# Shaping a helical minibinder against Flowering locus T

The surface covered on the target, Flowering locus T from Papaver, has two main parts: a loop region rich in aromatic side chains, and a neighbouring helix where acidic residues lie beside an isoleucine. A 66-residue minibinder meets this surface with two helices.

Target sequence: MPRPQRDPLVVGRIIGDVLDPFKKSIEIGIAYTSRNITSGCELKPSAVVDHPRVEIGGDDMRTFYTLVMVDPDAPSPSDPSLREYLHWLVTDIPGTTGATYGHEIVTYEAPKPTVGIHRYVFVLFRQLGRQTVYAPGWRQNFNTRDFAEIHNLGLPVAAVYFNCQRENGSGGRRT

Starting binder: KIHKKIEELEEPLKKVKFKLKKLKKNGKNGKKFQYLLKLYQELKKKLKELKYQEKREEEKEKKKKQ

Predicted structure:
Amino acid sequence: MPRPQRDPLVVGRIIGDVLDPFKKSIEIGIAYTSRNITSGCELKPSAVVDHPRVEIGGDDMRTFYTLVMVDPDAPSPSDPSLREYLHWLVTDIPGTTGATYGHEIVTYEAPKPTVGIHRYVFVLFRQLGRQTVYAPGWRQNFNTRDFAEIHNLGLPVAAVYFNCQRENGSGGRRT
Amino acid sequence: KIHKKIEELEEPLKKVKFKLKKLKKNGKNGKKFQYLLKLYQELKKKLKELKYQEKREEEKEKKKKQ
């Protein structure tokens, strides 16, 4: 018998630090280059300066989705006093489409980690219908669970994350 | 419709207010409380703006029918 598949969201502690357990029901593609990221991969800050291309699965354009991008490790994983830092929030994304077809509530802010390896988590929620979402003009101390509860988003339908750390071209970093 | 947007804000406002009350009672650190307080203020502001817009649209519609 093959070994049970490990959930990278559990291994990476995304389940726990950001989300409760959920059942994935929608495919999500997040691509900063020509290929979609896989959970737990590492990307350099220079590769994530601009927002990624987003592809949302499903087969019904009348269903709308909310995409959230957060950093639970800000300002550092050893002392994440800004947990969670909100990097991107897009609502009213039609199924089978991408983030450019939605309503950007909080503009994309590029990951710029300074200390340690940070997790950058994309979470997708299904909306009950079109809805008005308002967010304050600051990003620190966002709580993904509370946001979902406040806006009746239920459990996530998909999530994916990547790891990112400071590029250290002058600091004598060994590789 | 403006009226629909107003209705959509009422439930989130109640939920944020309830969370603020619980945090204040429990003496938790200040960060989550400050976030939710600012969110509450923004939602209240948007609700006031929408109610003003609704009143203006109702007044315009009344004049057109007369």

All structures and changes in binding here come from computation, not from experiment. At the start, binder helix 1 reaches from target T132 and Y134 to the target helix bearing D146, E149 and I150. Binder helix 2 lies mostly along the loop, from target Y134 through W138 to F142. Each step modifies the best design so far and is compared with it.

## 1. E42→M

Binder E42, in helix 2, has no lasting contact with the target. Replacing it with methionine is predicted to boost binding greatly, and the change is kept. M42 rests against target Y134, probably because a flexible nonpolar chain suits an aromatic surface better than a carboxylate does.

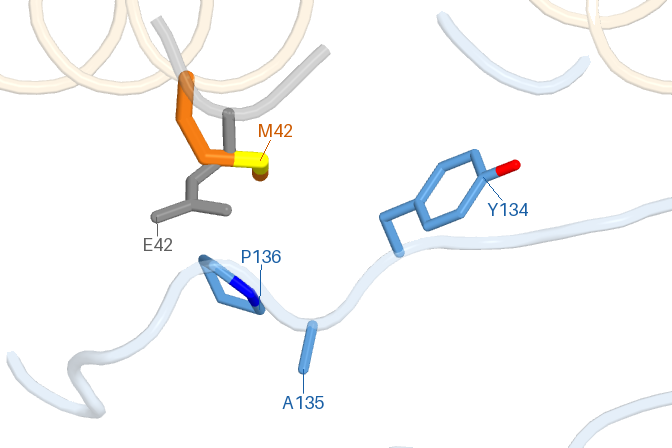
Binder E42→M with target Y134, A135 and P136; the old side chain is gray, the new one orange and the target residues blue. These views use one predicted model apiece and draw its polar contacts as dashes; the text follows the consensus of the predictions, so the two can differ.

## 2. K31→P

Binder K31, in helix 2, hydrogen-bonds to the backbone of target S81. The proline variant is expected to be a weaker binder, so K31 stays. P31 makes no stable contact, although binder M42 gains one with target P136. The lost hydrogen bond may be responsible, as may proline's tendency to disturb a helix.

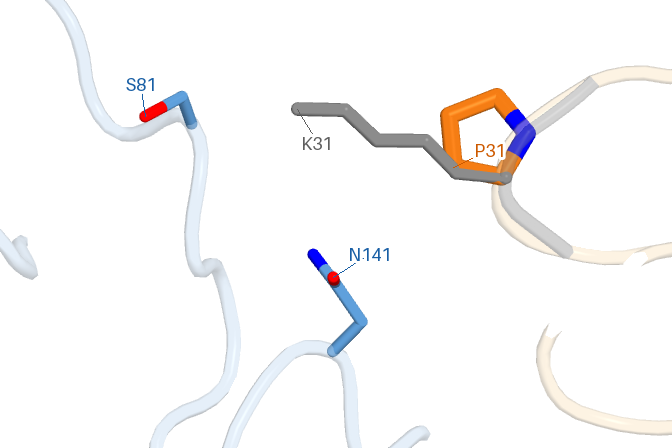
Binder K31→P with target S81 and N141.

## 3. L9→E

In helix 1, binder L9 lies against target Y134. Glutamate here is far inferior by the score and is discarded. The variant cannot be placed reliably on the target, so its contacts are unknown. Burying a charge against the tyrosine ring is a likely cost.

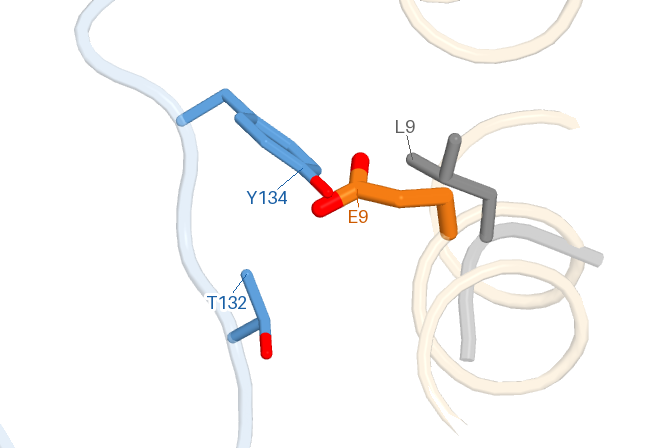
Binder L9→E, laid onto the earlier design's pose, with target T132 and Y134.

## 4. P12→Y, Y35→N and K46→I

Binder P12, in helix 1, grazes target I150 and H151. In helix 2, Y35 nestles against target W138, N141 and F142, while K46 leans on target Y134. Together, the replacements are predicted to diminish binding sharply, and none is kept. No dependable arrangement of the complex emerges. Losing the ring of binder Y35 could contribute, but the three effects cannot be separated.

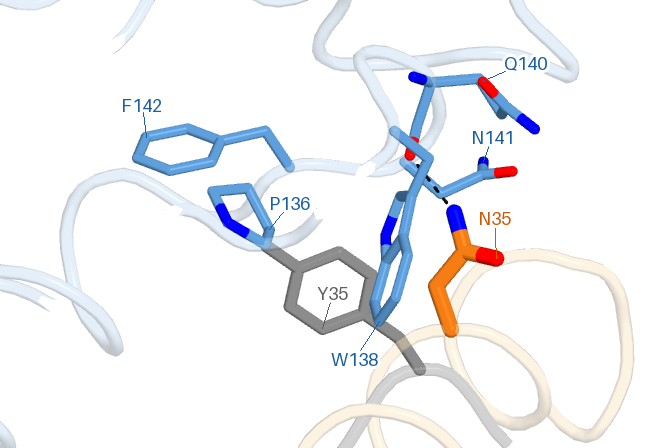
Binder Y35→N with target P136, W138, Q140, N141 and F142.

## 5. L9→Y, K15→Q and M42→V

Binder L9 and M42 both touch target Y134. Binder K15, in helix 1, contacts target I150 and hydrogen-bonds to N152 and the backbone of E149. This variant is expected to be a much weaker binder and is dropped. Its position on the target is uncertain. A bulkier residue at 9 and a shorter one at 42 might spoil the fit around target Y134, though no single replacement can be blamed.

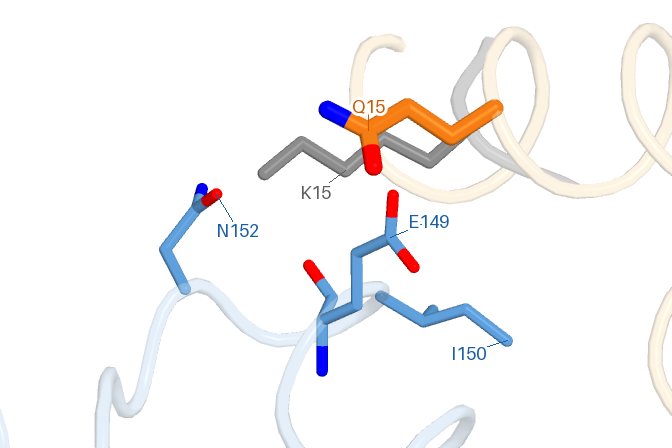
Binder K15→Q with target E149, I150 and N152.

## 6. L50→M

Binder L50, in helix 2, only brushes target Y134. By the score, methionine is inferior, and leucine remains. M50 actually makes fuller contact with Y134, so the contacts do not explain the result.

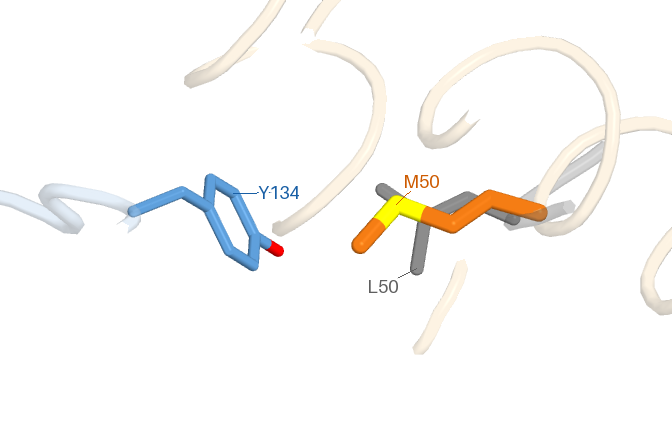
Binder L50→M with target Y134.

## 7. K32→R

From helix 2, binder K32 forms a salt bridge with target D146. The arginine variant is expected to be a stronger binder and becomes the best design so far. R32 bridges to the same aspartate. Its flat guanidinium group may pair with the carboxylate in a better geometry than lysine's amine can.

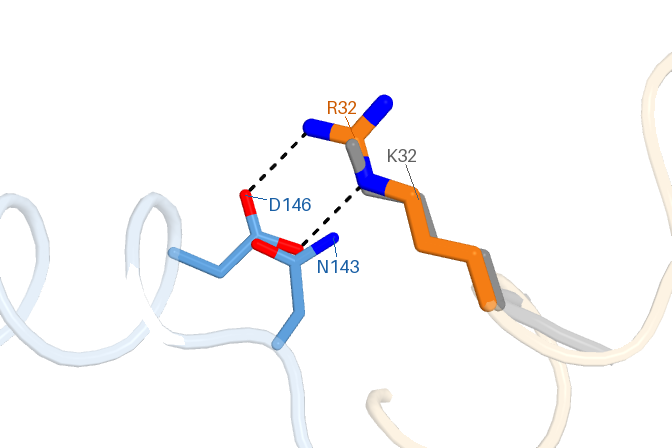
Binder K32→R with target N143 and D146.

## 8. P12→Y

Binder P12 lightly touches target I150 and H151. Tyrosine on its own is predicted to diminish binding, and the variant is set aside. Y12 presses against target Y134, I150 and H151 and hydrogen-bonds to H151, while binder K22 gains a salt bridge with target E149. However, binder K15 loses its hydrogen bonds to target E149 and N152, and binder K31 loses contact with target N141. In these surroundings, accommodating the ring seems to cost more than it returns.

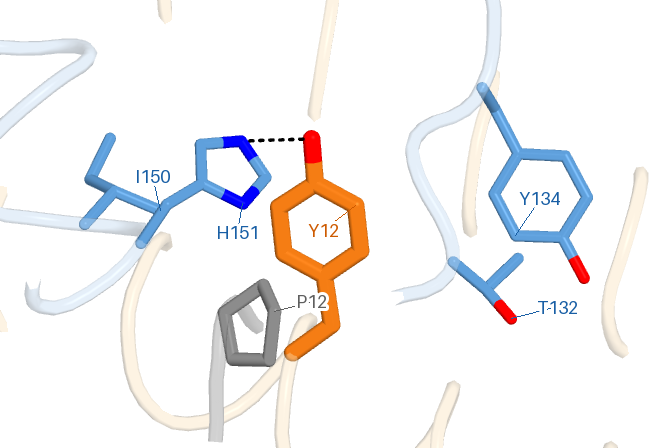
Binder P12→Y with target T132, Y134, I150 and H151.

## 9. V16→T

Binder V16, in helix 1, sits against target I150. Threonine leaves predicted binding about the same, and valine is retained. T16 only skims I150, which suggests that a similarly shaped side chain can loosen this contact at little cost.

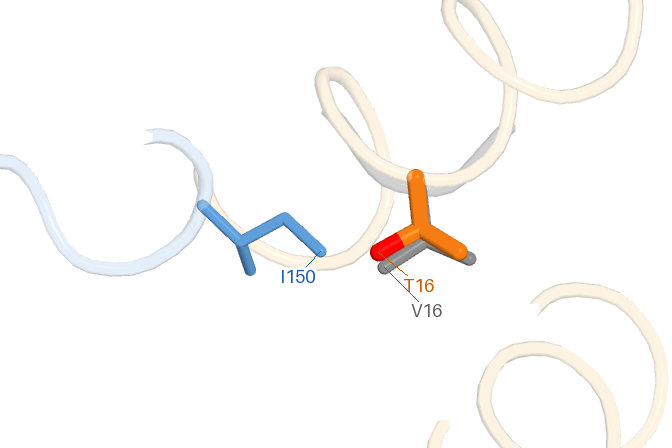
Binder V16→T with target I150.

## 10. K19→R

Binder K19, in helix 1, lies across target D146, E149 and I150 and forms salt bridges with both acids. With arginine, the design is expected to be a far weaker binder, so the replacement is rejected. R19 keeps both salt bridges but loses the close packing. Fit therefore appears to matter more than charge here, and the exchange that helps at position 32 does not transfer.

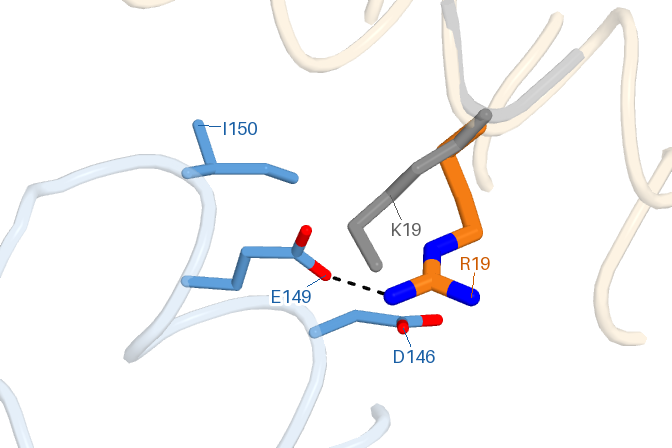
Binder K19→R with target D146, E149 and I150.

## 11. R32→L, Y35→E and K46→D

Binder R32 pairs with target D146, binder Y35 covers target W138, N141 and F142, and binder K46 touches target Y134. The combination is far inferior by the score and goes no further. No trustworthy placement is found. Removing a salt bridge while bringing two carboxylates toward aromatic surfaces is plausibly costly, but each replacement's share is unknown.

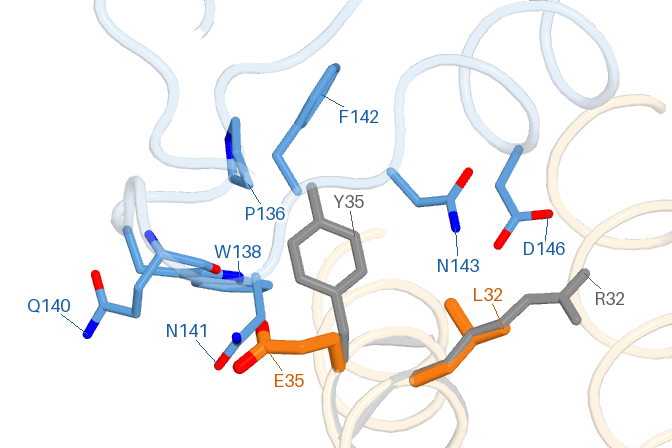
Binder Y35→E and R32→L, laid onto the earlier design's pose, with target residues including W138, N141, F142 and D146.

## 12. E8→Q, Y35→N and K38→A

Binder E8, in helix 1, hydrogen-bonds to the backbone and side chain of target T132. In helix 2, Y35 and K38 share target W138, and Y35 also meets target N141 and F142. This set is predicted to diminish binding and is not adopted.

Q8 preserves both hydrogen bonds, A38 still touches W138, and binder M42 gains contact with target A135. N35 touches W138 too, but trades its other packing for hydrogen bonds to the backbones of target Q140 and N141. These may not make up for the missing ring, although that replacement is not tested alone.

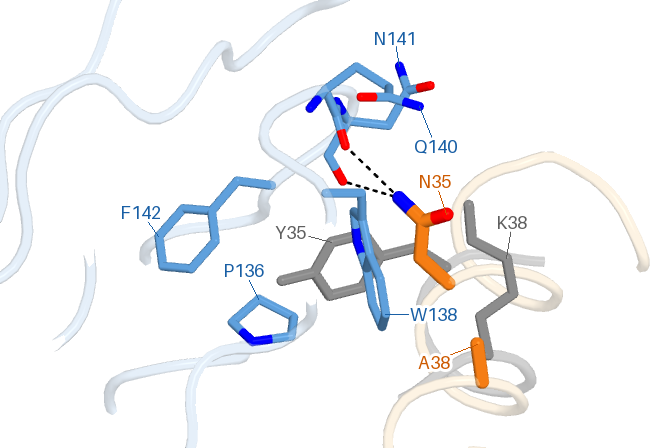
Binder Y35→N and K38→A with target P136, W138, Q140, N141 and F142.

## 13. F18→R

Binder F18, in helix 1, has no consistent partner on the target. Arginine is about equal by the score, so the best design so far is unchanged. R18 finds no partner either, which probably explains the indifference. Elsewhere, binder M42 picks up contact with target P136.

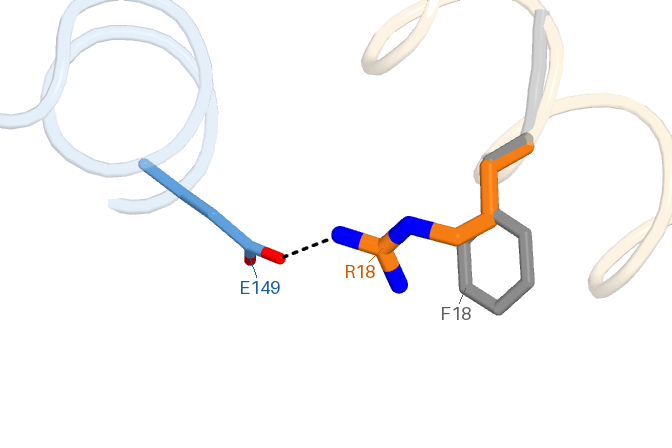
Binder F18→R with target E149.

## 14. K15→T, F18→R and K19→I

Binder K15 touches target I150 and hydrogen-bonds to N152 and the E149 backbone. Binder F18 is unengaged, while K19 lies over target D146, E149 and I150, bridging to both acids. The three replacements together are predicted to boost binding, and all are carried forward.

T15 now fits against target E149 and I150, I19 rests on E149, and R18 forms a salt bridge with E149. Perhaps removing the lysines frees this glutamate for arginine while the shorter side chains supply packing. Since F18→R alone changes little, the gain belongs to the group.

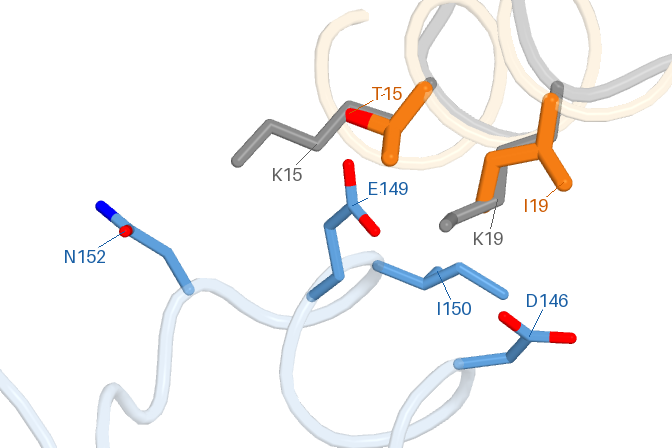
Binder K19→I and K15→T with target D146, E149, I150 and N152.

## 15. P12→Y

Binder P12 still makes only glancing contact with target I150 and H151. The tyrosine variant is superior by the score and is kept. Y12 settles against I150 and H151 and hydrogen-bonds to target Q131 and the backbone of T132. Binder E8 gains contact with Q131 but loses its bond to the T132 side chain, and binder M42 leaves target Y134.

This is the replacement that fares worse in step 8, and only binder positions 15, 18 and 19 differ. One interpretation is that the ring now sits differently, with no K15 hydrogen bonds left to disrupt.

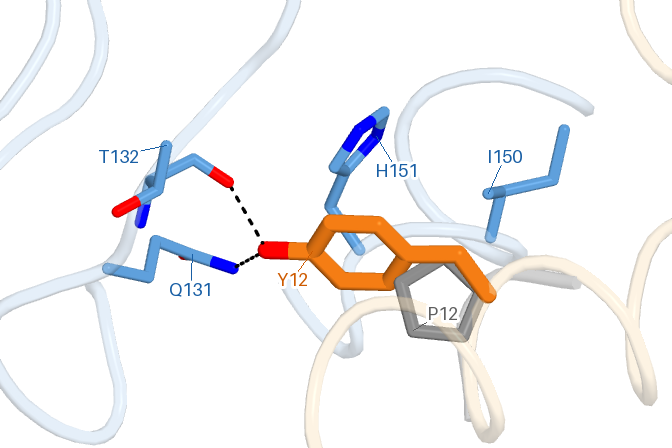
Binder P12→Y with target Q131, T132, I150 and H151.

## What this target wants from a binder

The best design overall carries P12→Y, K15→T, F18→R, K19→I, K32→R and E42→M. It is expected to be a much stronger binder than the start, and its interface is modelled with confidence.

Final binder: KIHKKIEELEEYLKTVKRILKKLKKNGKNGKRFQYLLKLYQMLKKKLKELKYQEKREEEKEKKKKQ

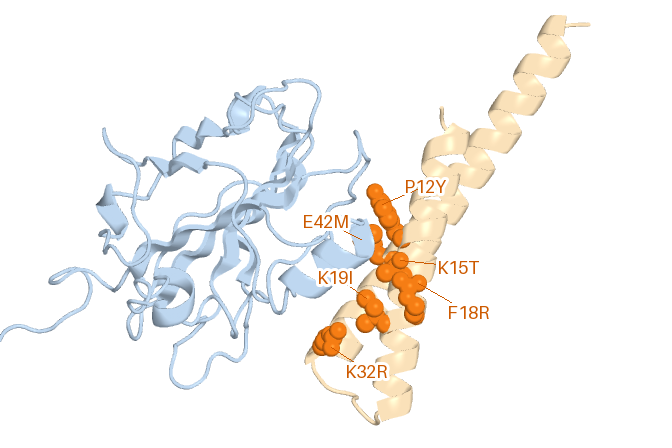
The whole final complex, with the target pale blue, the binder pale orange and side chains that differ from the start as orange spheres.

Along the target loop, the predictions favor nonpolar packing: binder L9, L43 and the long chain of K46 on target Y134, methionine at 42 near target Y134 and P136, and binder Y35 and K38 on target W138. Support for an aromatic ring at 35 comes only from combined replacements. Binder E8 and K31 add hydrogen bonds to the target backbone at T132 and S81.

At the target helix, they favor arginine at binder position 32 for target D146, and binder T15, R18 and I19 together around target E149. With that trio present, tyrosine at 12 is preferred against target I150 and H151, while position 16 accepts valine or threonine.

The predictions argue against glutamate at binder position 9, proline at 31, arginine at 19 and methionine at 50. They also caution against judging a replacement by its added contacts alone, since its value can depend on its neighbours.